Student: The target is a Bartonella protein adenylyltransferase, with this sequence: MEHNYFYKNSATLKNKHGIKNPRKLYERCAHETAREAVNFRLEPPPGKFDAAYLRTIHWCLFHNTFEWAGVTRDQPFTFEDGSTACMPAMRPKGYKVPFAVGSQIQRELKKLEQRLTAKNNLQGLSRQEFAANAAEVFTALDHAHPFRKGNGRTQRMFMEKLGQAAGYKIDFSLITKERMTYASIEAMQHNNPEPMKDLFEDITHPQKSLLLKEFISQM

The starting minibinder is: MDEVIELLEVLAEHAEKTGIPEPAKKLKKLKKKFEKNGKPSKKAIVKFIKALIAFIKAIQKTGGKIKKLTPKIVSEVEKVIGELIDILIDQ

The two are predicted to dock like this:
Amino acid sequence: MEHNYFYKNSATLKNKHGIKNPRKLYERCAHETAREAVNFRLEPPPGKFDAAYLRTIHWCLFHNTFEWAGVTRDQPFTFEDGSTACMPAMRPKGYKVPFAVGSQIQRELKKLEQRLTAKNNLQGLSRQEFAANAAEVFTALDHAHPFRKGNGRTQRMFMEKLGQAAGYKIDFSLITKERMTYASIEAMQHNNPEPMKDLFEDITHPQKSLLLKEFISQM
Amino acid sequence: MDEVIELLEVLAEHAEKTGIPEPAKKLKKLKKKFEKNGKPSKKAIVKFIKALIAFIKAIQKTGGKIKKLTPKIVSEVEKVIGELIDILIDQ
């Protein structure tokens, strides 16, 4: 059941650190995932960009914090305490279009991996073609939303590796959370892919990304 | 350049709605400089980019009042920063 992800009578997710305060859990998880992300960036990109790789990323980032790391929310998960949880239906708060529901999660991930395979993992594309296709991949991952938590960090790392393999460095620290949120809402809720396409064009541009990084660092 | 001026008008209107007077005044002043000069110097463009980044930080502090508008406004400001960087690259 959905409530079994949380400690009893609490808004705090069950976690391997034993933290009962949700703000402290957030801070600890942010620290742990940042460390694991540094280590994961040292690994070479995979030969295949599929659902298994996405789950591998999630496990690597979250295995120190959540028992269900690497397990998608449509799959029943049994904690060491014997309780079972899943969350097949989720909705972004305040919006009409839900994330993928139940079996749709795995179908959407399968469609995405088939598309990436057919397009040689976006390799051999011009920068503009890569950016447009990367925006579509990111939007598909946004809709799938396959994990109970950690989807954003997981899919950003997936995109970083996809870009690395294709020869286009992606650095999400160059854009604000607000821009990412707006682009995702426009694509998913309003069928407007242009803000996401613009976003990926900007962050894959070598001169723009370098100058923006310099401006941010000098402030 | 015409796109930058148009976006600055939209941003100035949003700043008045959000009640962020200090960054809004700075944006209006810089908009007038771009309209008057037509071809701003590298130094002026750099100063403007920094002002826009400061504007984003101010909105992030007060965005709790108008949460649904904050992502759109910040995204529009970031687009203007990108256009200004394009101008720097071309110089």

Tutor: All the structures and binding effects here come from computation, not measurement.

Student: What does V46E do to binding?

Tutor: Nothing notable; predicted binding holds steady. On binder helix 3, glutamate lies against the target's F215, as valine did. The binder's K50 gains a hydrogen bond to target Q218, while its P71 loses target T181. The starting design stays.

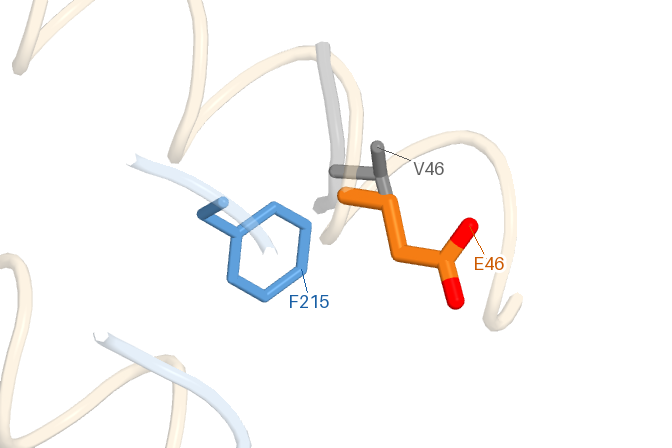
V46E beside F215, with the old side chain gray, the new one orange and target residues blue. Here and below, any dashes link polar atoms that lie close in one sampled model; only those that persist from model to model count as bonds in the text.

Student: Is this binder improved by P71G/I85V?

Tutor: It appears not; predicted binding worsens. Both mutations shrink helix 4 residues. Proline rested on the target's E178, T181 and Y182, whereas glycine only grazes E178 and Y182. Valine keeps target K208 and L211 but loses L212. Poorer packing is a likely cause, though either mutation could be responsible.

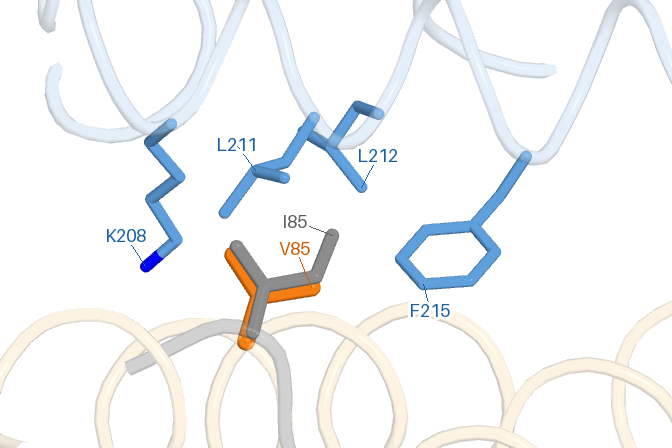
I85V with target K208, L211, L212 and F215.

Student: Does binding survive Q60H/P71I/E78N/I89L intact?

Tutor: No, it is predicted to weaken. Neutral N78 still hydrogen-bonds to target T176, but loses glutamate's bond to that residue's backbone and its salt bridge with target R179. H60 keeps the hydrogen bond to target E178, though both it and I71 lose packing there. L89 keeps isoleucine's partners. The losses at 78 are plausible culprits, but aren't isolated.

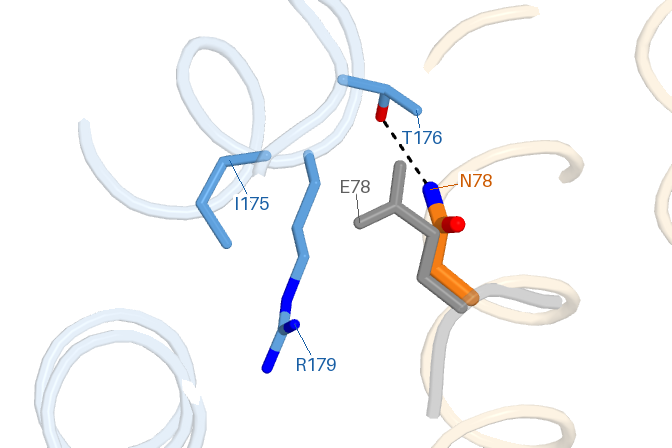
E78N with target I175, T176 and R179.

Student: What does P71I/I85L do to binding?

Tutor: It strengthens predicted binding, giving the best design so far. I71 covers the target's E178, T181 and Y182, as proline did, and may suit a helix better. L85 keeps target K208 and L211 and trades L212 for F215, a good hydrophobic partner. The two mutations share the credit, and both carry forward.

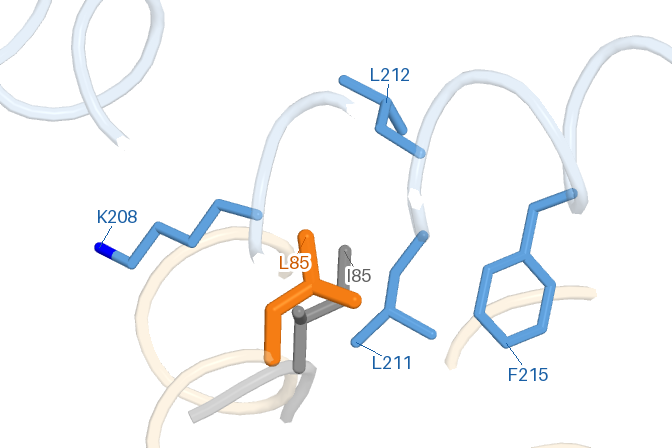
I85L with target K208, L211, L212 and F215.

Student: Is that design improved by K68R/I81T?

Tutor: It appears not; predicted binding worsens sharply, and the mutant has no reliable placement on the target. On helix 4, K68 lay against target Y95 and I81 only brushed target L212. Polar threonine might disturb the binder's own packing, but those contacts don't explain so large a loss.

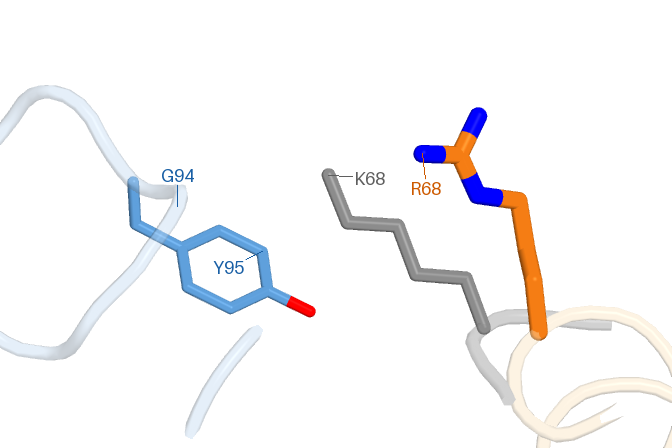
K68R overlaid on the earlier design's pose, near target G94 and Y95.

Student: Does binding survive I56E/T70I/S75P/E78N intact?

Tutor: No, it is predicted to weaken greatly, leaving the binding arrangement uncertain. The binder's I56 and T70 made only glancing contact, but S75 sat against target R179 and Y182, and E78 hydrogen-bonded to target T176. Proline in mid-helix could distort this whole stretch, although the other mutations may contribute.

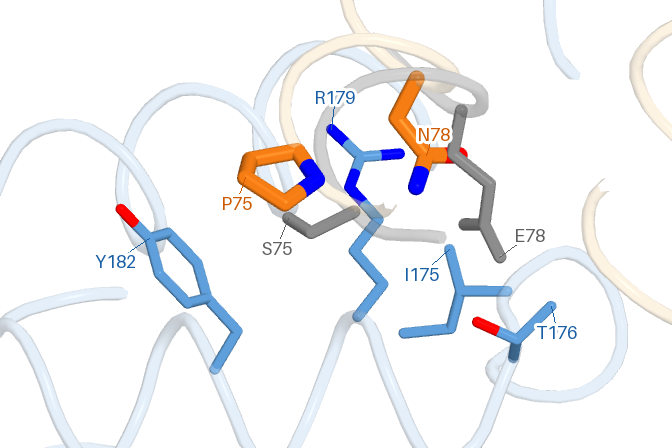
E78N and S75P with target I175, T176, R179 and Y182.

Student: What does I53L/A54V/L85F/I89L do to binding?

Tutor: It weakens predicted binding severely, and no dependable complex emerges. The binder's I53, L85 and I89 fitted against the target's hydrophobic patch of L211, F215 and M219, with A54 at the edge. The replacements are all hydrophobic, so shape may be the trouble, perhaps crowding by phenylalanine.

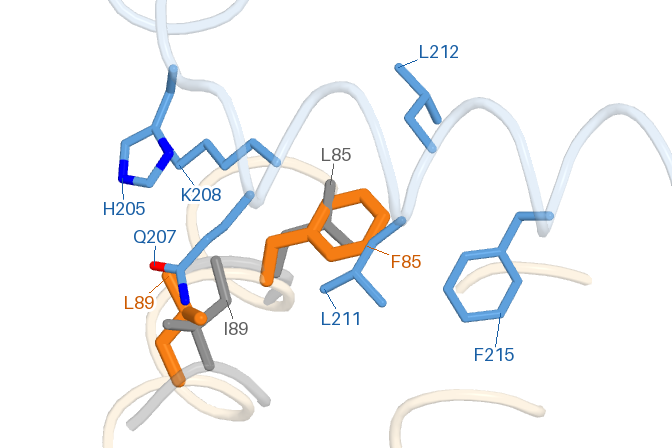
I89L and L85F overlaid on the earlier design's pose, near target Q207, K208, L211, L212 and F215.

Student: Is the binder improved by V74A/L85K?

Tutor: It appears not; predicted binding is far worse, with no trustworthy pose. Alanine trims a side chain that met target T176 and E178. Lysine puts a positive charge where leucine lay among target L211, F215 and the likewise positive K208. Either could be costly.

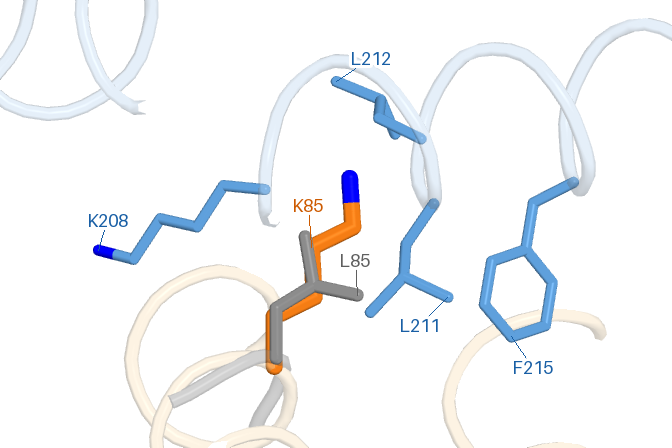
L85K overlaid on the earlier design's pose, near target K208, L211, L212 and F215.

Student: Does binding survive V46E intact, now that the binder carries P71I/I85L?

Tutor: No, predicted binding drops steeply, and the binder can't be placed with confidence. Valine's contact is still target F215, so the contacts don't explain why a once neutral mutation now hurts. Tolerance for a charge beside that ring seems to depend on the rest of the binder.

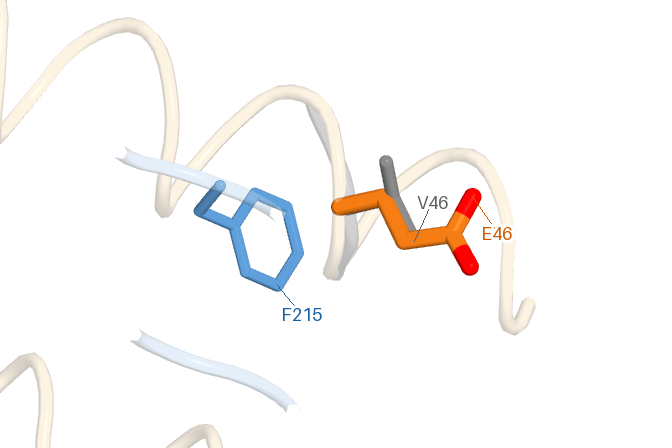
V46E overlaid on the earlier design's pose, beside target F215.

Student: What does P40T/S75A/E78D/D86G do to binding?

Tutor: It strengthens binding in the prediction, and this becomes the best design so far. The shorter D78 keeps the hydrogen bonds to target T176, adds contact with I175, and makes a salt bridge with R179 that E78 lacked in the preceding design. A75, a good helix former, still meets target R179 and Y182. G86 gives up a salt bridge with target K208, and loop residue 40 has no lasting target contact either way. Aspartate's fit is an attractive explanation, but no mutation is tested alone.

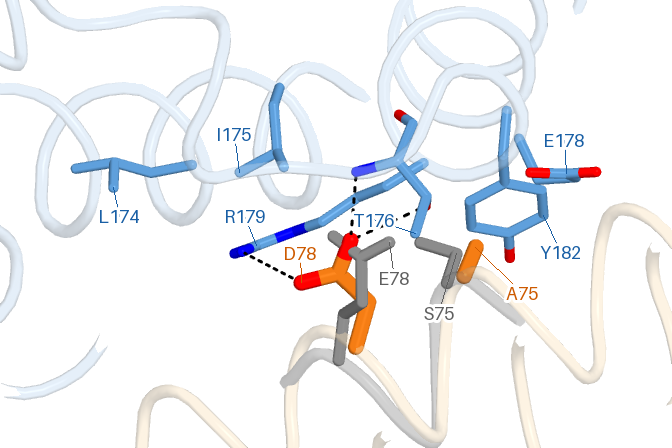
E78D and S75A with target I175, T176, R179 and Y182.

Student: Is this binder improved by V74L?

Tutor: It appears not; predicted binding falls a long way, and no convincing pose remains. Valine nestled against the target's T176 and E178. Since alanine here also fared badly, albeit alongside L85K, I infer a snug site that suits valine's size and branching.

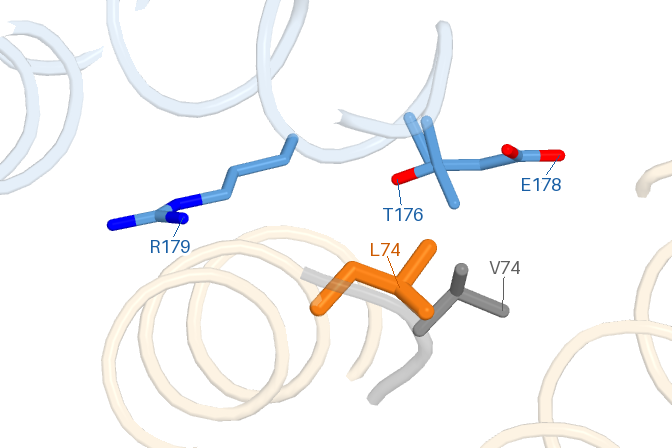
V74L overlaid on the earlier design's pose, near target T176, E178 and R179.

Student: Does binding survive G82F intact?

Tutor: Yes, and it is predicted to improve. Glycine, on helix 4, offered only a backbone hydrogen bond to target K208. Phenylalanine keeps that and settles against target L174, I175, D202, K208 and L212, apparently filling an empty, partly hydrophobic hollow. The binder's L85 also regains target L212. This single mutation earns the credit and joins the best design so far.

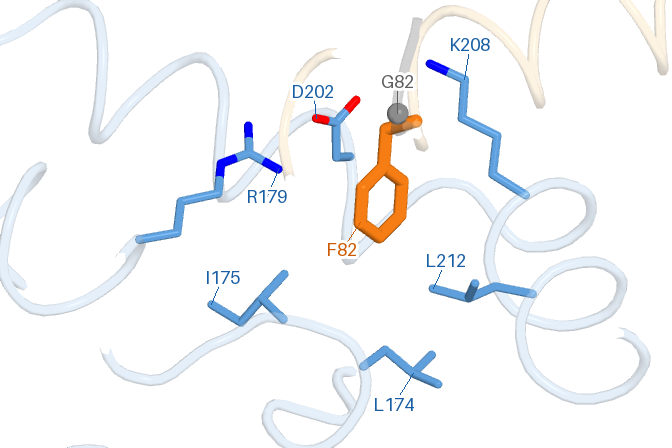
G82F with target L174, I175, D202, K208 and L212.

Student: What does H14F/L88I do to binding?

Tutor: It greatly weakens predicted binding, and the pose shifts. L88 rested on target L211 and F215, while isoleucine makes no stable contact. The binder's K50 and K79 lose contacts too. Isoleucine's branching may fit poorly, but H14F, on helix 1 and off the interface, could act through the fold.

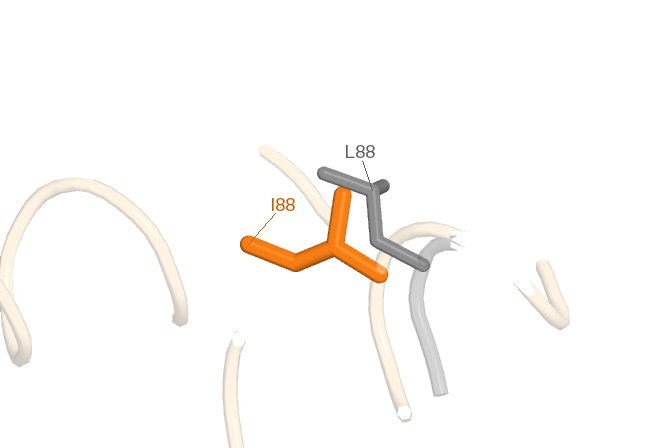
L88I, with the old binder overlaid on the new pose and no target residue near enough to draw.

Student: Is the binder improved by V4L?

Tutor: It appears not; predicted binding worsens. Neither valine nor leucine at this helix 1 position holds a contact with the target, so the interface offers no explanation.

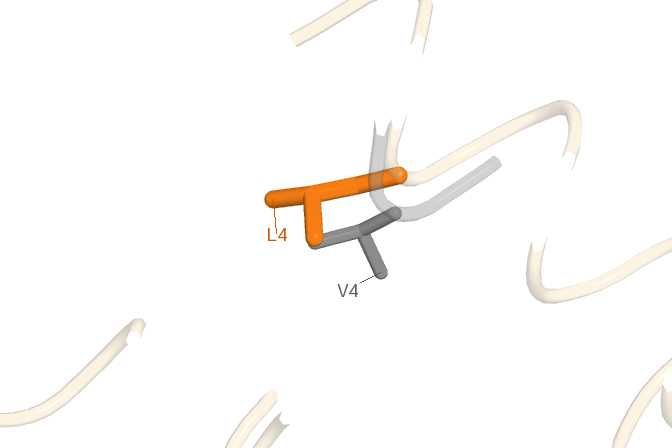
V4L, with no target residue near enough to draw.

Student: Does binding survive I53L/L69Y intact?

Tutor: No, it weakens in the model. On helix 3, I53 touched target M219, and leucine adds L212 and F215, though the binder's K50 loses M219. Position 69 stays off the interface, where bulky tyrosine might strain the fold. Added contacts don't guarantee a better prediction.

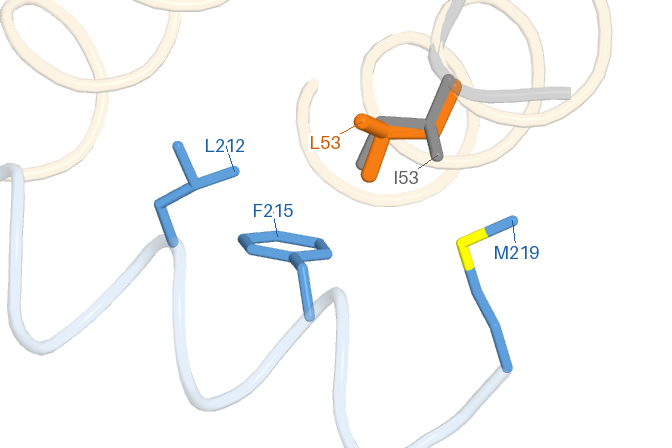
I53L with target L212, F215 and M219.

Student: What does K67S/I89L do to binding?

Tutor: It weakens predicted binding. Serine removes a positive charge near the target's K177, which ought to help, and L89 meets target Q207, K208 and L211 just as isoleucine did. The binder's K79 loses contact with target D198, but the cause is unclear. Every mutant containing I89L fares worse, though always with other mutations present.

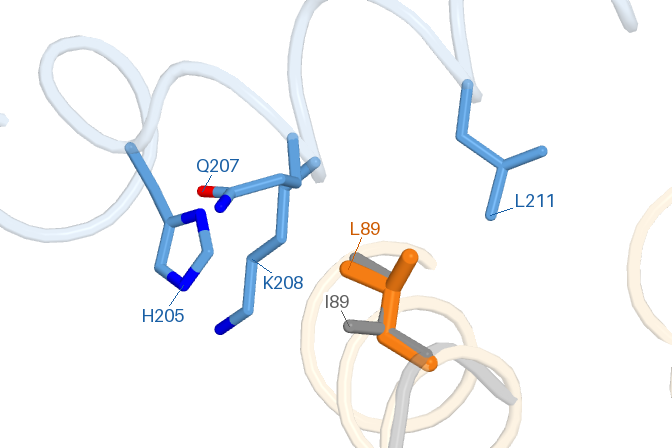
I89L with target H205, Q207, K208 and L211.

Student: Is the binder improved by V46E/I49V?

Tutor: It appears not; predicted binding worsens. Both helix 3 positions still touch target F215, but one is now charged and the other smaller, which may cover the ring less well. The binder's K50 gains a hydrogen bond to target Q218, while its K79 loses contact with target R179.

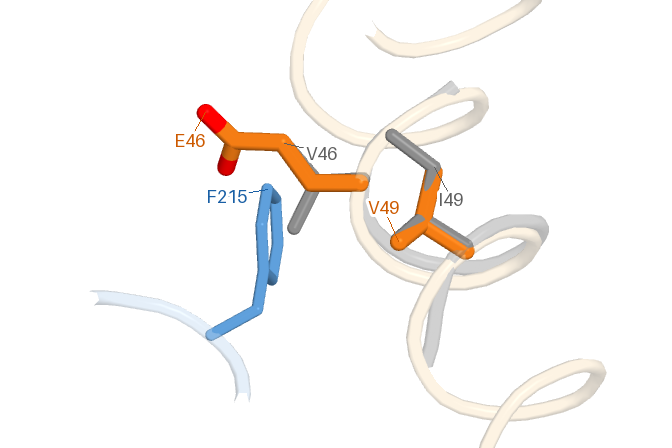
V46E and I49V beside target F215.

Student: Which design is best overall?

Tutor: The one carrying P40T/P71I/S75A/E78D/G82F/I85L/D86G, with a confidently modelled interface and far better predicted binding than the start: MDEVIELLEVLAEHAEKTGIPEPAKKLKKLKKKFEKNGKTSKKAIVKFIKALIAFIKAIQKTGGKIKKLTIKIVAEVDKVIFELLGILIDQ

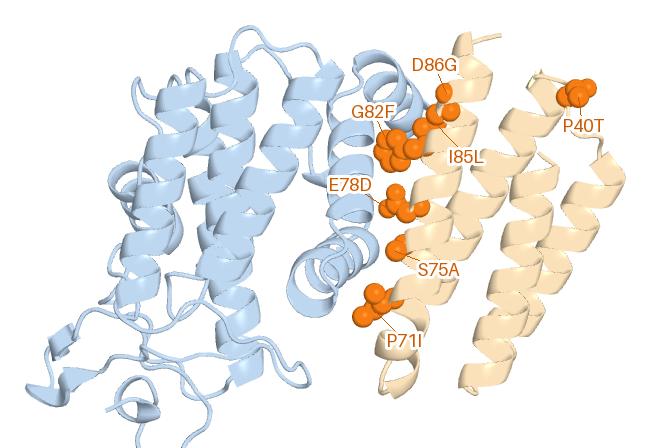
The final complex, target pale blue and binder pale orange, with side chains that differ from the start as orange spheres.

Student: What does this target want from a binder?

Tutor: The predictions favor hydrophobic cover for the target's L211, L212, F215 and M219, supplied by the binder's V46, I49, I53, L85, L88 and I89. The clearest single gain is phenylalanine at binder position 82, reaching target L174, I175 and L212.

Along the target's T176 to Y182, they favor isoleucine at binder position 71, valine at 74, a small residue at 75 and an acid at 78. There aspartate hydrogen-bonds to target T176 and pairs with R179. The binder's Q60 adds a hydrogen bond to target E178, and its K79 a salt bridge with target D198.

They argue against leucine at binder position 74 or 4, and usually against glutamate at 46. With less certainty, since these come in combinations, avoid lysine at 85, proline at 75, asparagine at 78 and reshuffling the hydrophobic side chains at 53, 88 and 89.